Q: The target is a DUF1934 domain-containing protein from Listeria.

Target sequence: MTTNQMERKKVIIHITNVIRQMDAEEKTAMSVSGVFYRDKGNRYLHYEEKQLGGKIRTVLKIADNELLLMRSGAVNMRMHFFRDNRRSTASVDSGAGKLQLESELVSMEELYENKPDVLSEVAFQYDLLSQGEYIGSYTVLMKIEEDAE

Starting minibinder sequence: GPKVSSKEILRLLIMYFFGPISDEELLEFLADPAKKGAEVIFSKEDADVLETLAEDALGFFQYVYKNMPLTEKEREDTKAVIEFLKKTLKEM

The predicted pose of the binder on its target:
Amino acid sequence: MTTNQMERKKVIIHITNVIRQMDAEEKTAMSVSGVFYRDKGNRYLHYEEKQLGGKIRTVLKIADNELLLMRSGAVNMRMHFFRDNRRSTASVDSGAGKLQLESELVSMEELYENKPDVLSEVAFQYDLLSQGEYIGSYTVLMKIEEDAE
Amino acid sequence: GPKVSSKEILRLLIMYFFGPISDEELLEFLADPAKKGAEVIFSKEDADVLETLAEDALGFFQYVYKNMPLTEKEREDTKAVIEFLKKTLKEM
């Protein structure tokens, strides 16, 4: 029996977003409690946010050639990225309709400290486009630390 | 009164729906121009995306107003944003 594939580590995730749209730049930051785990070679970061409309659950799946970001709850959103920088999809599904944009991963890095099984940092940058036209660039930095009681 | 471009509204909606800001931040950013009676200056390039996201945001804030435990300020802001989004969609 291998528990490593299902072993979950409680973490605190410090998230910084830099958003560049229409000649404007915004920065946001938050810290949330979450879980890091591995399953069949994939790395997962799972966290929840309480917002006005209820909980938003986020899963970041890191695979060898792909990155998948999913949010569910009041917003249902999925962004699929490829490490070879090919164009892919970003979509939102709501009661009013479904919107699909194009996404393109510009860069991604994972950092493991001296403990190779515990992710300490993920940074990725992507562009969003609509029908081939550039909308904006987004940088996500997640700094992960073990949740000490 | 003050003016806001449809591109600025679209920017905020994309930031919310695709993840970088919370619904509380979206509410704060939209409530300010909404309470000031801001006039929206429309761009044709963004119309389809803006209409879709604005309709989604309107439905979302209507749900929140009806169903969620809001502070008095949040209720006032949400009401103002609902009216602002309705006006924006009607003027498109």
């Amino acid at each position: 029996m291998t528990t490593n594939q299902m072993e979950r580590k409680k973490v605190i995730i410090h998230i910084t977003n830099v958003i560049r749209q229409m000649d404007a730049e915004e920065k946001t930051a938050m810290s949330v409690s979450g879980v890091f785990y591995r399953d069949k070679g994939n790395r997962y970061l799972h966290y929840e946010e309480k917002q006005l409309g209820g909980k938003i659950r986020t899963v970041l799946k890191i695979a060898d050639n792909e990155l998948l970001l999913m949010r569910s709850g009041a917003v249902n959103m999925r962004m699929h990225f490829f490490r070879d920088n090919r164009r892919s999809t970003a979509s939102v599904d709501s009661g009013a309709g479904k919107l699909q944009l194009e996404s393109e991963l510009v860069s991604m890095e994972e950092l493991y400290e001296n403990k190779p099984d515990v992710l300490s940092e993920v940074a990725f940058q992507y562009d969003l486009l609509s029908q081939g036209e550039y909308i904006g660039s987004y940088t996500v930095l997640m700094k992960i630390e073990e949740d000490a009681e | 009164g003050p003016k806001v471009s449809s591109k600025e509204i679209l920017r905020l909606l994309i930031m919310y729906f695709f993840g970088p800001i919370s619904d509380e931040e979206l509410l704060e950013f939209l409530a300010d121009p909404a309470k000031k009676g801001a006039e929206v200056i429309f761009s044709k390039e963004d119309a389809d995306v803006l209409e879709t996201l604005a309709e989604d945001a309107l439905g979302f804030f209507q749900y929140v107003y009806k169903n969620m435990p809001l502070t008095e300020k949040e209720r006032e802001d949400t009401k103002a944003v609902i009216e602002f989004l309705k006006k924006t969609l009607k003027e498109m």

A: All structures and outcomes here are computed predictions rather than measurements, so real binding may differ.

Q: What does K7I do in the binder's first helix?

A: It is expected to hurt, so the starting design remains the parent. Lys7 rests against the target's Met22, which isoleucine hardly reaches. The shorter, branched side chain may be unable to span that gap.

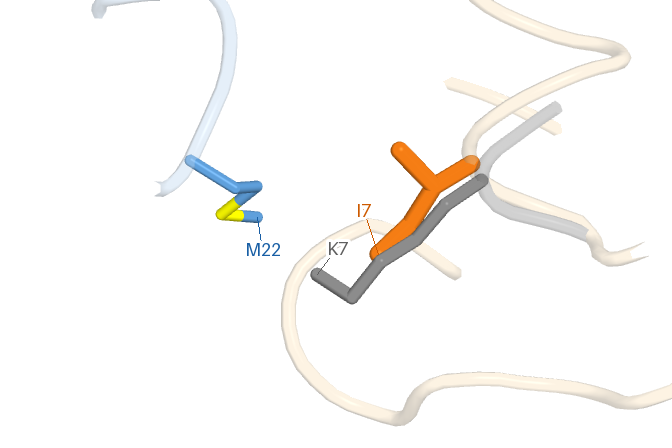
K7I near target Met22, with the old binder overlaid on the new pose, the old side chain gray, the new one orange and target residues blue. Throughout, dashed lines are the polar contacts of just the one model drawn; only those that persist from model to model count as bonds in the text.

Q: And I14N, further along that helix?

A: This candidate ranks far lower. Ile14 makes a hydrophobic contact with target Ile135, whereas with asparagine the binder cannot be placed reliably. A polar amide probably suits this greasy spot poorly.

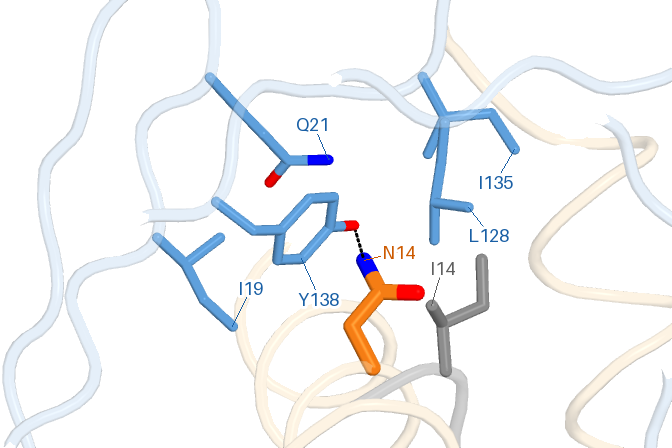
I14N among target Ile19, Gln21, Leu128, Ile135 and Tyr138.

Q: What about G19Y, in the loop after the first helix?

A: The predicted effect is strongly negative. Gly19 only grazes target Arg71, and the tyrosine candidate has no dependable binding arrangement. There may be too little room for a large ring.

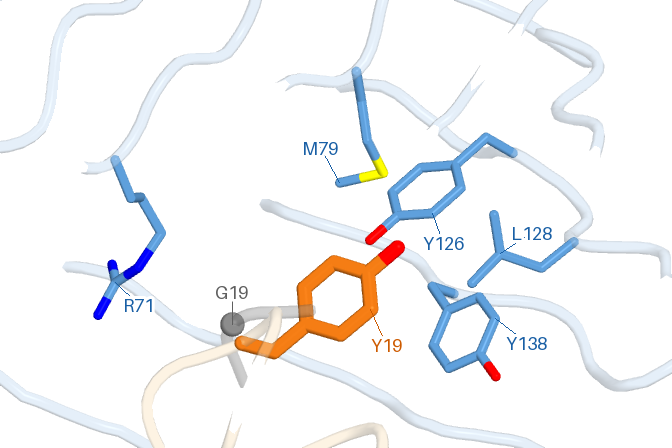
G19Y overlaid on the parent's pose, with target Arg71, Met79, Tyr126, Leu128 and Tyr138.

Q: How does P20H fare in the same loop?

A: The modelled interaction gets stronger, and this becomes the parent. Pro20 lies against target Asn17 and Ile19, with a backbone hydrogen bond to Thr28. Histidine keeps these, hydrogen bonds to target Asn17 and Tyr126, and touches the rings of Tyr126 and Tyr138. Meanwhile, binder Phe18 loses target Ser91, and binder Leu27 and Glu74 lose target Leu52. The gain could come from the new contacts or from releasing proline's backbone constraint.

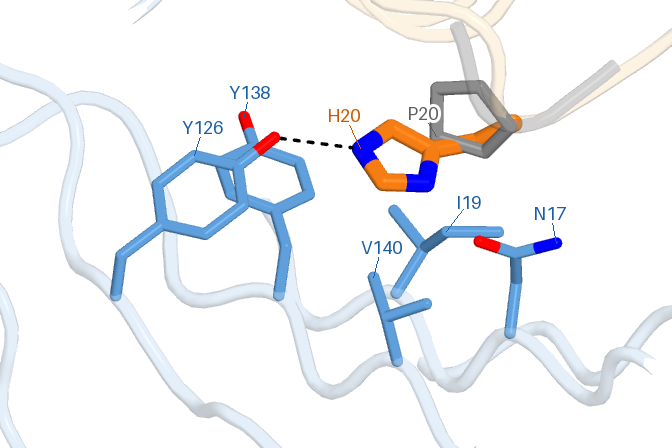
P20H with target Asn17, Ile19, Tyr126, Tyr138 and Val140.

Q: What happens with G19N next door?

A: The ranking is about level, so glycine stays. Where glycine only brushes the target, asparagine hydrogen bonds to its Arg71 and touches its Met77. Other contacts shift too, including the loss of binder Tyr16 against target Val75. A modest side chain seems to fit here, without a net benefit.

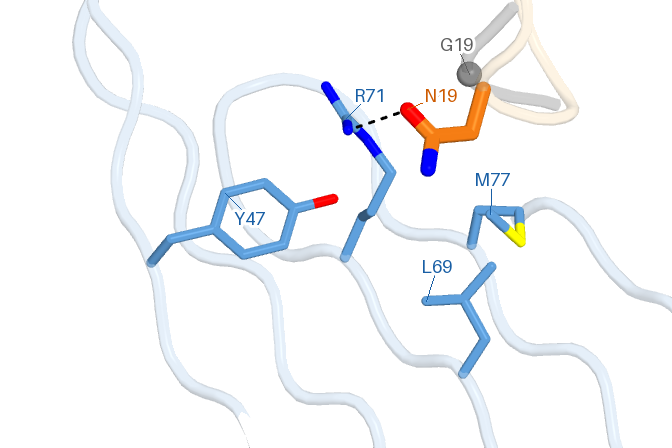
G19N with target Tyr47, Leu69, Arg71 and Met77.

Q: What does F60R do in the third helix?

A: Its predicted effect is neutral, and Phe60 is retained. The ring sits on target Gly53, while arginine instead touches target Val75 and hydrogen bonds to the backbone of Ala74. The exchange appears roughly even.

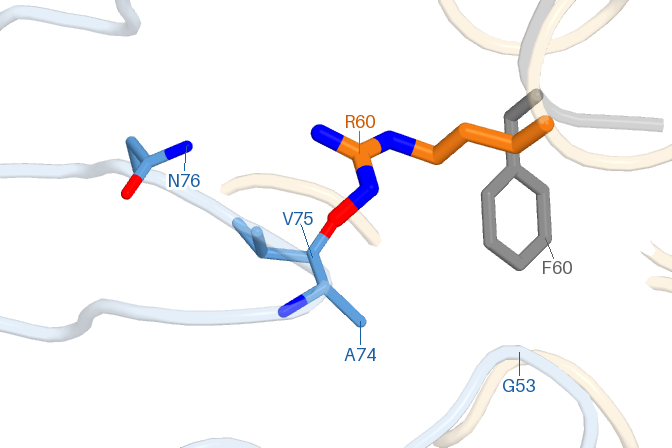
F60R beside target Gly53, Ala74, Val75 and Asn76.

Q: And L12K, in the first helix?

A: It is expected to enhance affinity and joins P20H in the parent. Leu12 has no consistent partner, but lysine forms a salt bridge with target Glu26, which also pairs with binder Arg11. Added positive charge beside this acid plausibly explains the gain. Elsewhere, binder Phe60 picks up target Ala74, and binder Tyr16 loses target Val75.

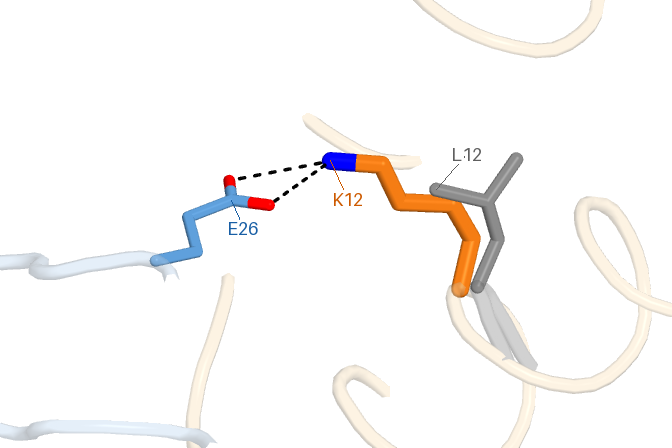
L12K with target Glu26.

Q: How about D23Y, at the start of the second helix?

A: The modelled interaction gets weaker, so Asp23 stays. Aspartate hydrogen bonds to the backbone of target Leu52 and Gly53. Tyrosine still touches that loop and keeps the backbone bond to target Gln51, but loses those other bonds. Packing a ring there apparently cannot replace a compact hydrogen bond acceptor.

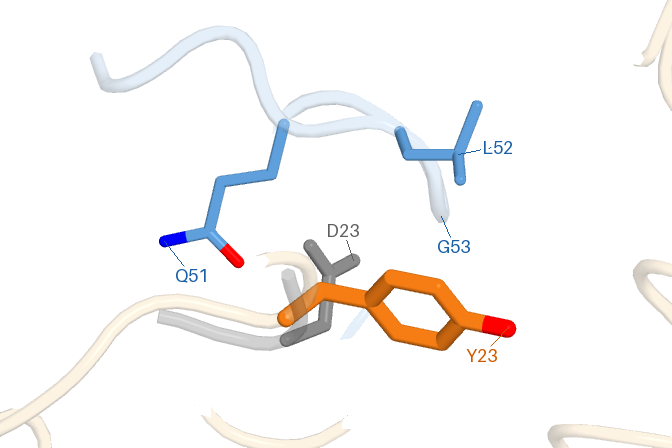
D23Y beside target Gln51, Leu52 and Gly53.

Q: Back at position 14, what does I14Y do?

A: It ranks lower and is dropped. In this parent, Ile14 sits loosely among target Gln21, Leu128, Ile135 and Tyr138. Tyrosine presses on target Gln21, Met22 and Ile135, but binder His20 loses its packing against target Asn17, as does binder Val49 against target Leu99. The extra bulk may disturb the fit elsewhere.

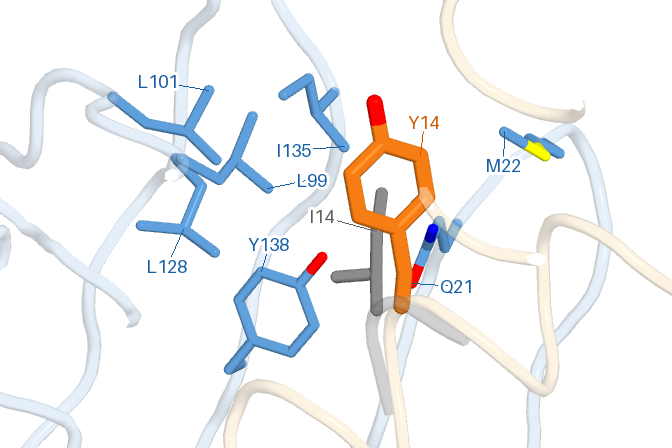
I14Y among target residues including Gln21, Met22, Leu128, Ile135 and Tyr138.

Q: What comes of F60Y in the third helix?

A: Predicted affinity is essentially unchanged, and the parent stands. Tyrosine keeps phenylalanine's contacts with target Gly53 and Ala74 and adds a hydrogen bond to the Gly53 backbone. That bond may only repay the cost of taking the hydroxyl out of water.

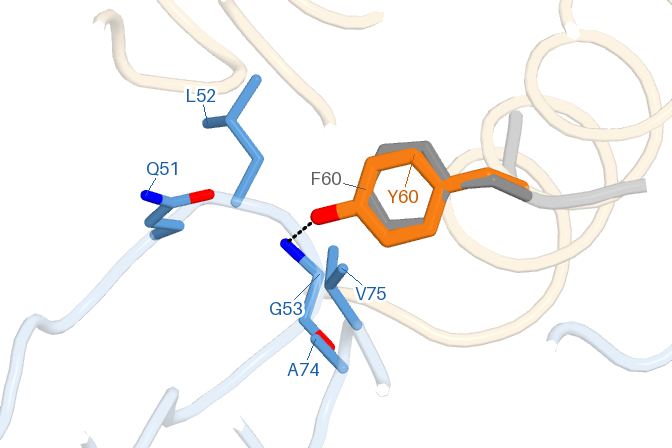
F60Y with target Gln51, Leu52, Gly53, Ala74 and Val75.

Q: And L27R, in the second helix?

A: This mutation is expected to reduce affinity sharply, so Leu27 stays. Leucine nestles against target Leu52, which arginine scarcely contacts. The losses spread: binder Lys7 leaves target Met22, binder Phe17 leaves target Val75, and binder Arg11 loses its salt bridge to target Glu26. A charge at this hydrophobic spot may change how the whole binder sits.

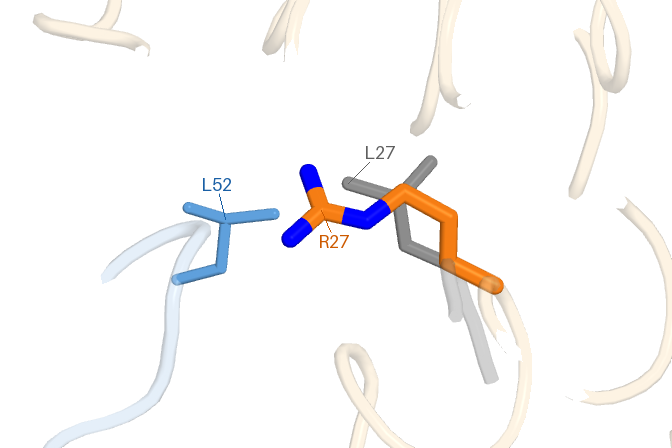
L27R beside target Leu52.

Q: What does D56M do in the third helix?

A: It is expected to help, and it is carried forward with P20H and L12K. Asp56 hydrogen bonds to target Ser94 and the backbone of Gly97. Methionine gives up those bonds and lies along the target's strands at Val92, Asp93, Gly97 and Lys98. A flexible nonpolar chain probably suits this surface better than a charge that must shed water. Binder Phe18 also regains target Ser91, while binder Val49 loses target Leu99.

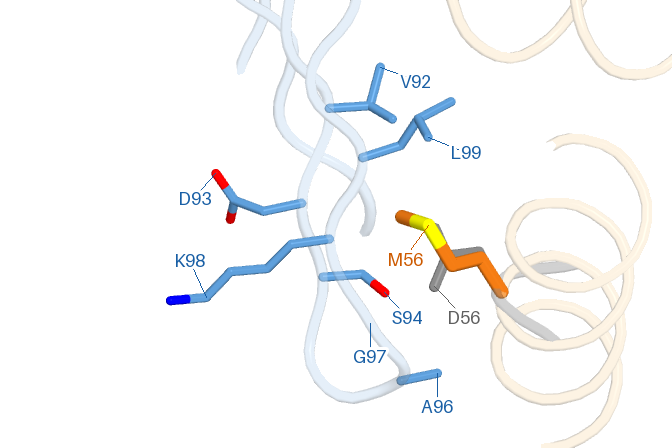
D56M with target residues including Val92, Asp93, Ser94, Gly97 and Lys98.

Q: How does H20A compare, in the binder's loop?

A: It ranks about the same, and the parent keeps His20. Alanine loses histidine's side-chain hydrogen bonds and its contacts with target Tyr126 and Tyr138, but retains the packing against target Asn17 and Ile19 and the backbone bond to Thr28. This suggests that the earlier gain owes more to removing proline than to histidine's extra contacts.

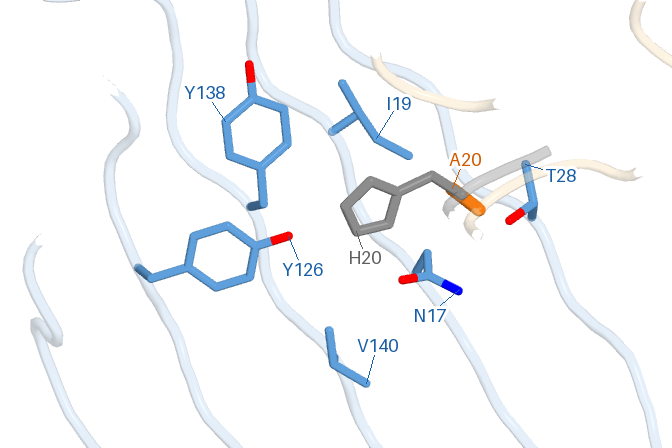
H20A with target Asn17, Ile19, Thr28, Tyr126, Tyr138 and Val140.

Q: What about D23N in the second helix?

A: The predicted effect is negative, so aspartate stays. Asparagine keeps the bond to the backbone of target Leu52 and adds one to target Gln51, but loses the bond to Gly53. Binder Phe60 also slips off that glycine. Both replacements for Asp23 lose the Gly53 bond, suggesting that the carboxylate matches this loop's backbone NH groups especially well.

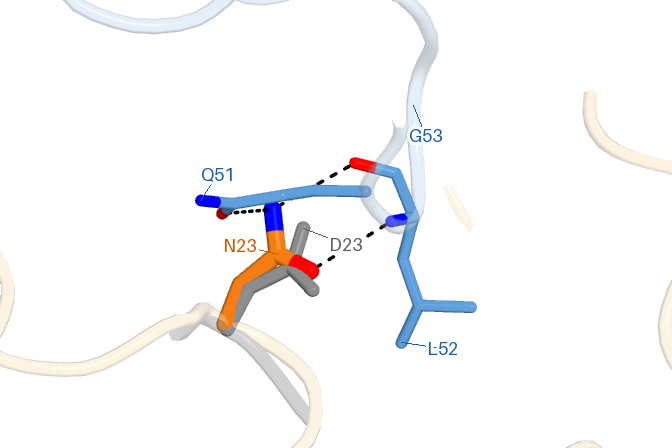
D23N beside target Gln51, Leu52 and Gly53.

Q: And R11Q, in the first helix?

A: The modelled interaction holds steady, and the mutation is not kept. Arg11 touches target Gln21 and Ala24 and pairs with Glu26. Glutamine gives up the salt bridge, but rests against target Gln21 and Met22, with a backbone hydrogen bond to Gln21. Binder Lys12 still pairs with target Glu26, which may make arginine's charge dispensable.

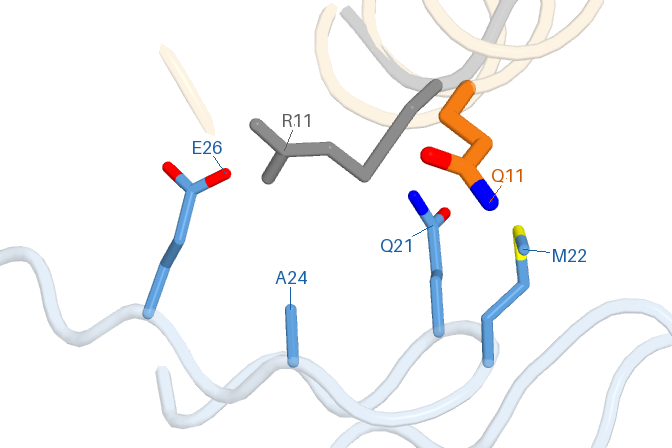
R11Q with target Gln21, Met22, Ala24 and Glu26.

Q: Which candidate is best overall?

A: The one combining L12K, P20H and D56M, which ranks far higher than the start and has a confidently predicted interface.

Its sequence: GPKVSSKEILRKLIMYFFGHISDEELLEFLADPAKKGAEVIFSKEDADVLETLAEMALGFFQYVYKNMPLTEKEREDTKAVIEFLKKTLKEM

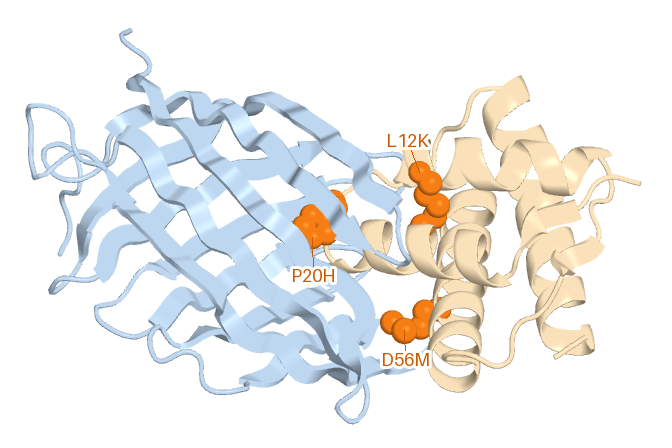
The final complex, with the target pale blue, the binder pale orange and the side chains from L12K, P20H and D56M as orange spheres.

Q: What does this target want from a binder?

A: The predictions favor nonpolar side chains against the target's strands. Binder Met15, Phe17 and Phe18 supply much of that surface, with Phe18 reaching target Met77, Val92 and Leu128, though no candidate tests those three positions. Methionine at binder position 56 extends the patch, and isoleucine at 14 is preferred to a polar or bulkier residue.

At the target's Gln51 to Gly53 loop, the predictions favor binder Asp23 for backbone hydrogen bonds and Leu27 for hydrophobic packing. On the binder's first helix, they favor lysine at 12 facing target Glu26, and lysine over isoleucine at 7. The binder's loop does best with glycine or asparagine at 19 and histidine or alanine at 20, while positions 11 and 60 tolerate the alternatives tried.

They disfavor a large ring at 19, proline at 20, losing the carboxylate at 23 and arginine at 27. An added hydrogen bond alone is no assurance of higher predicted affinity.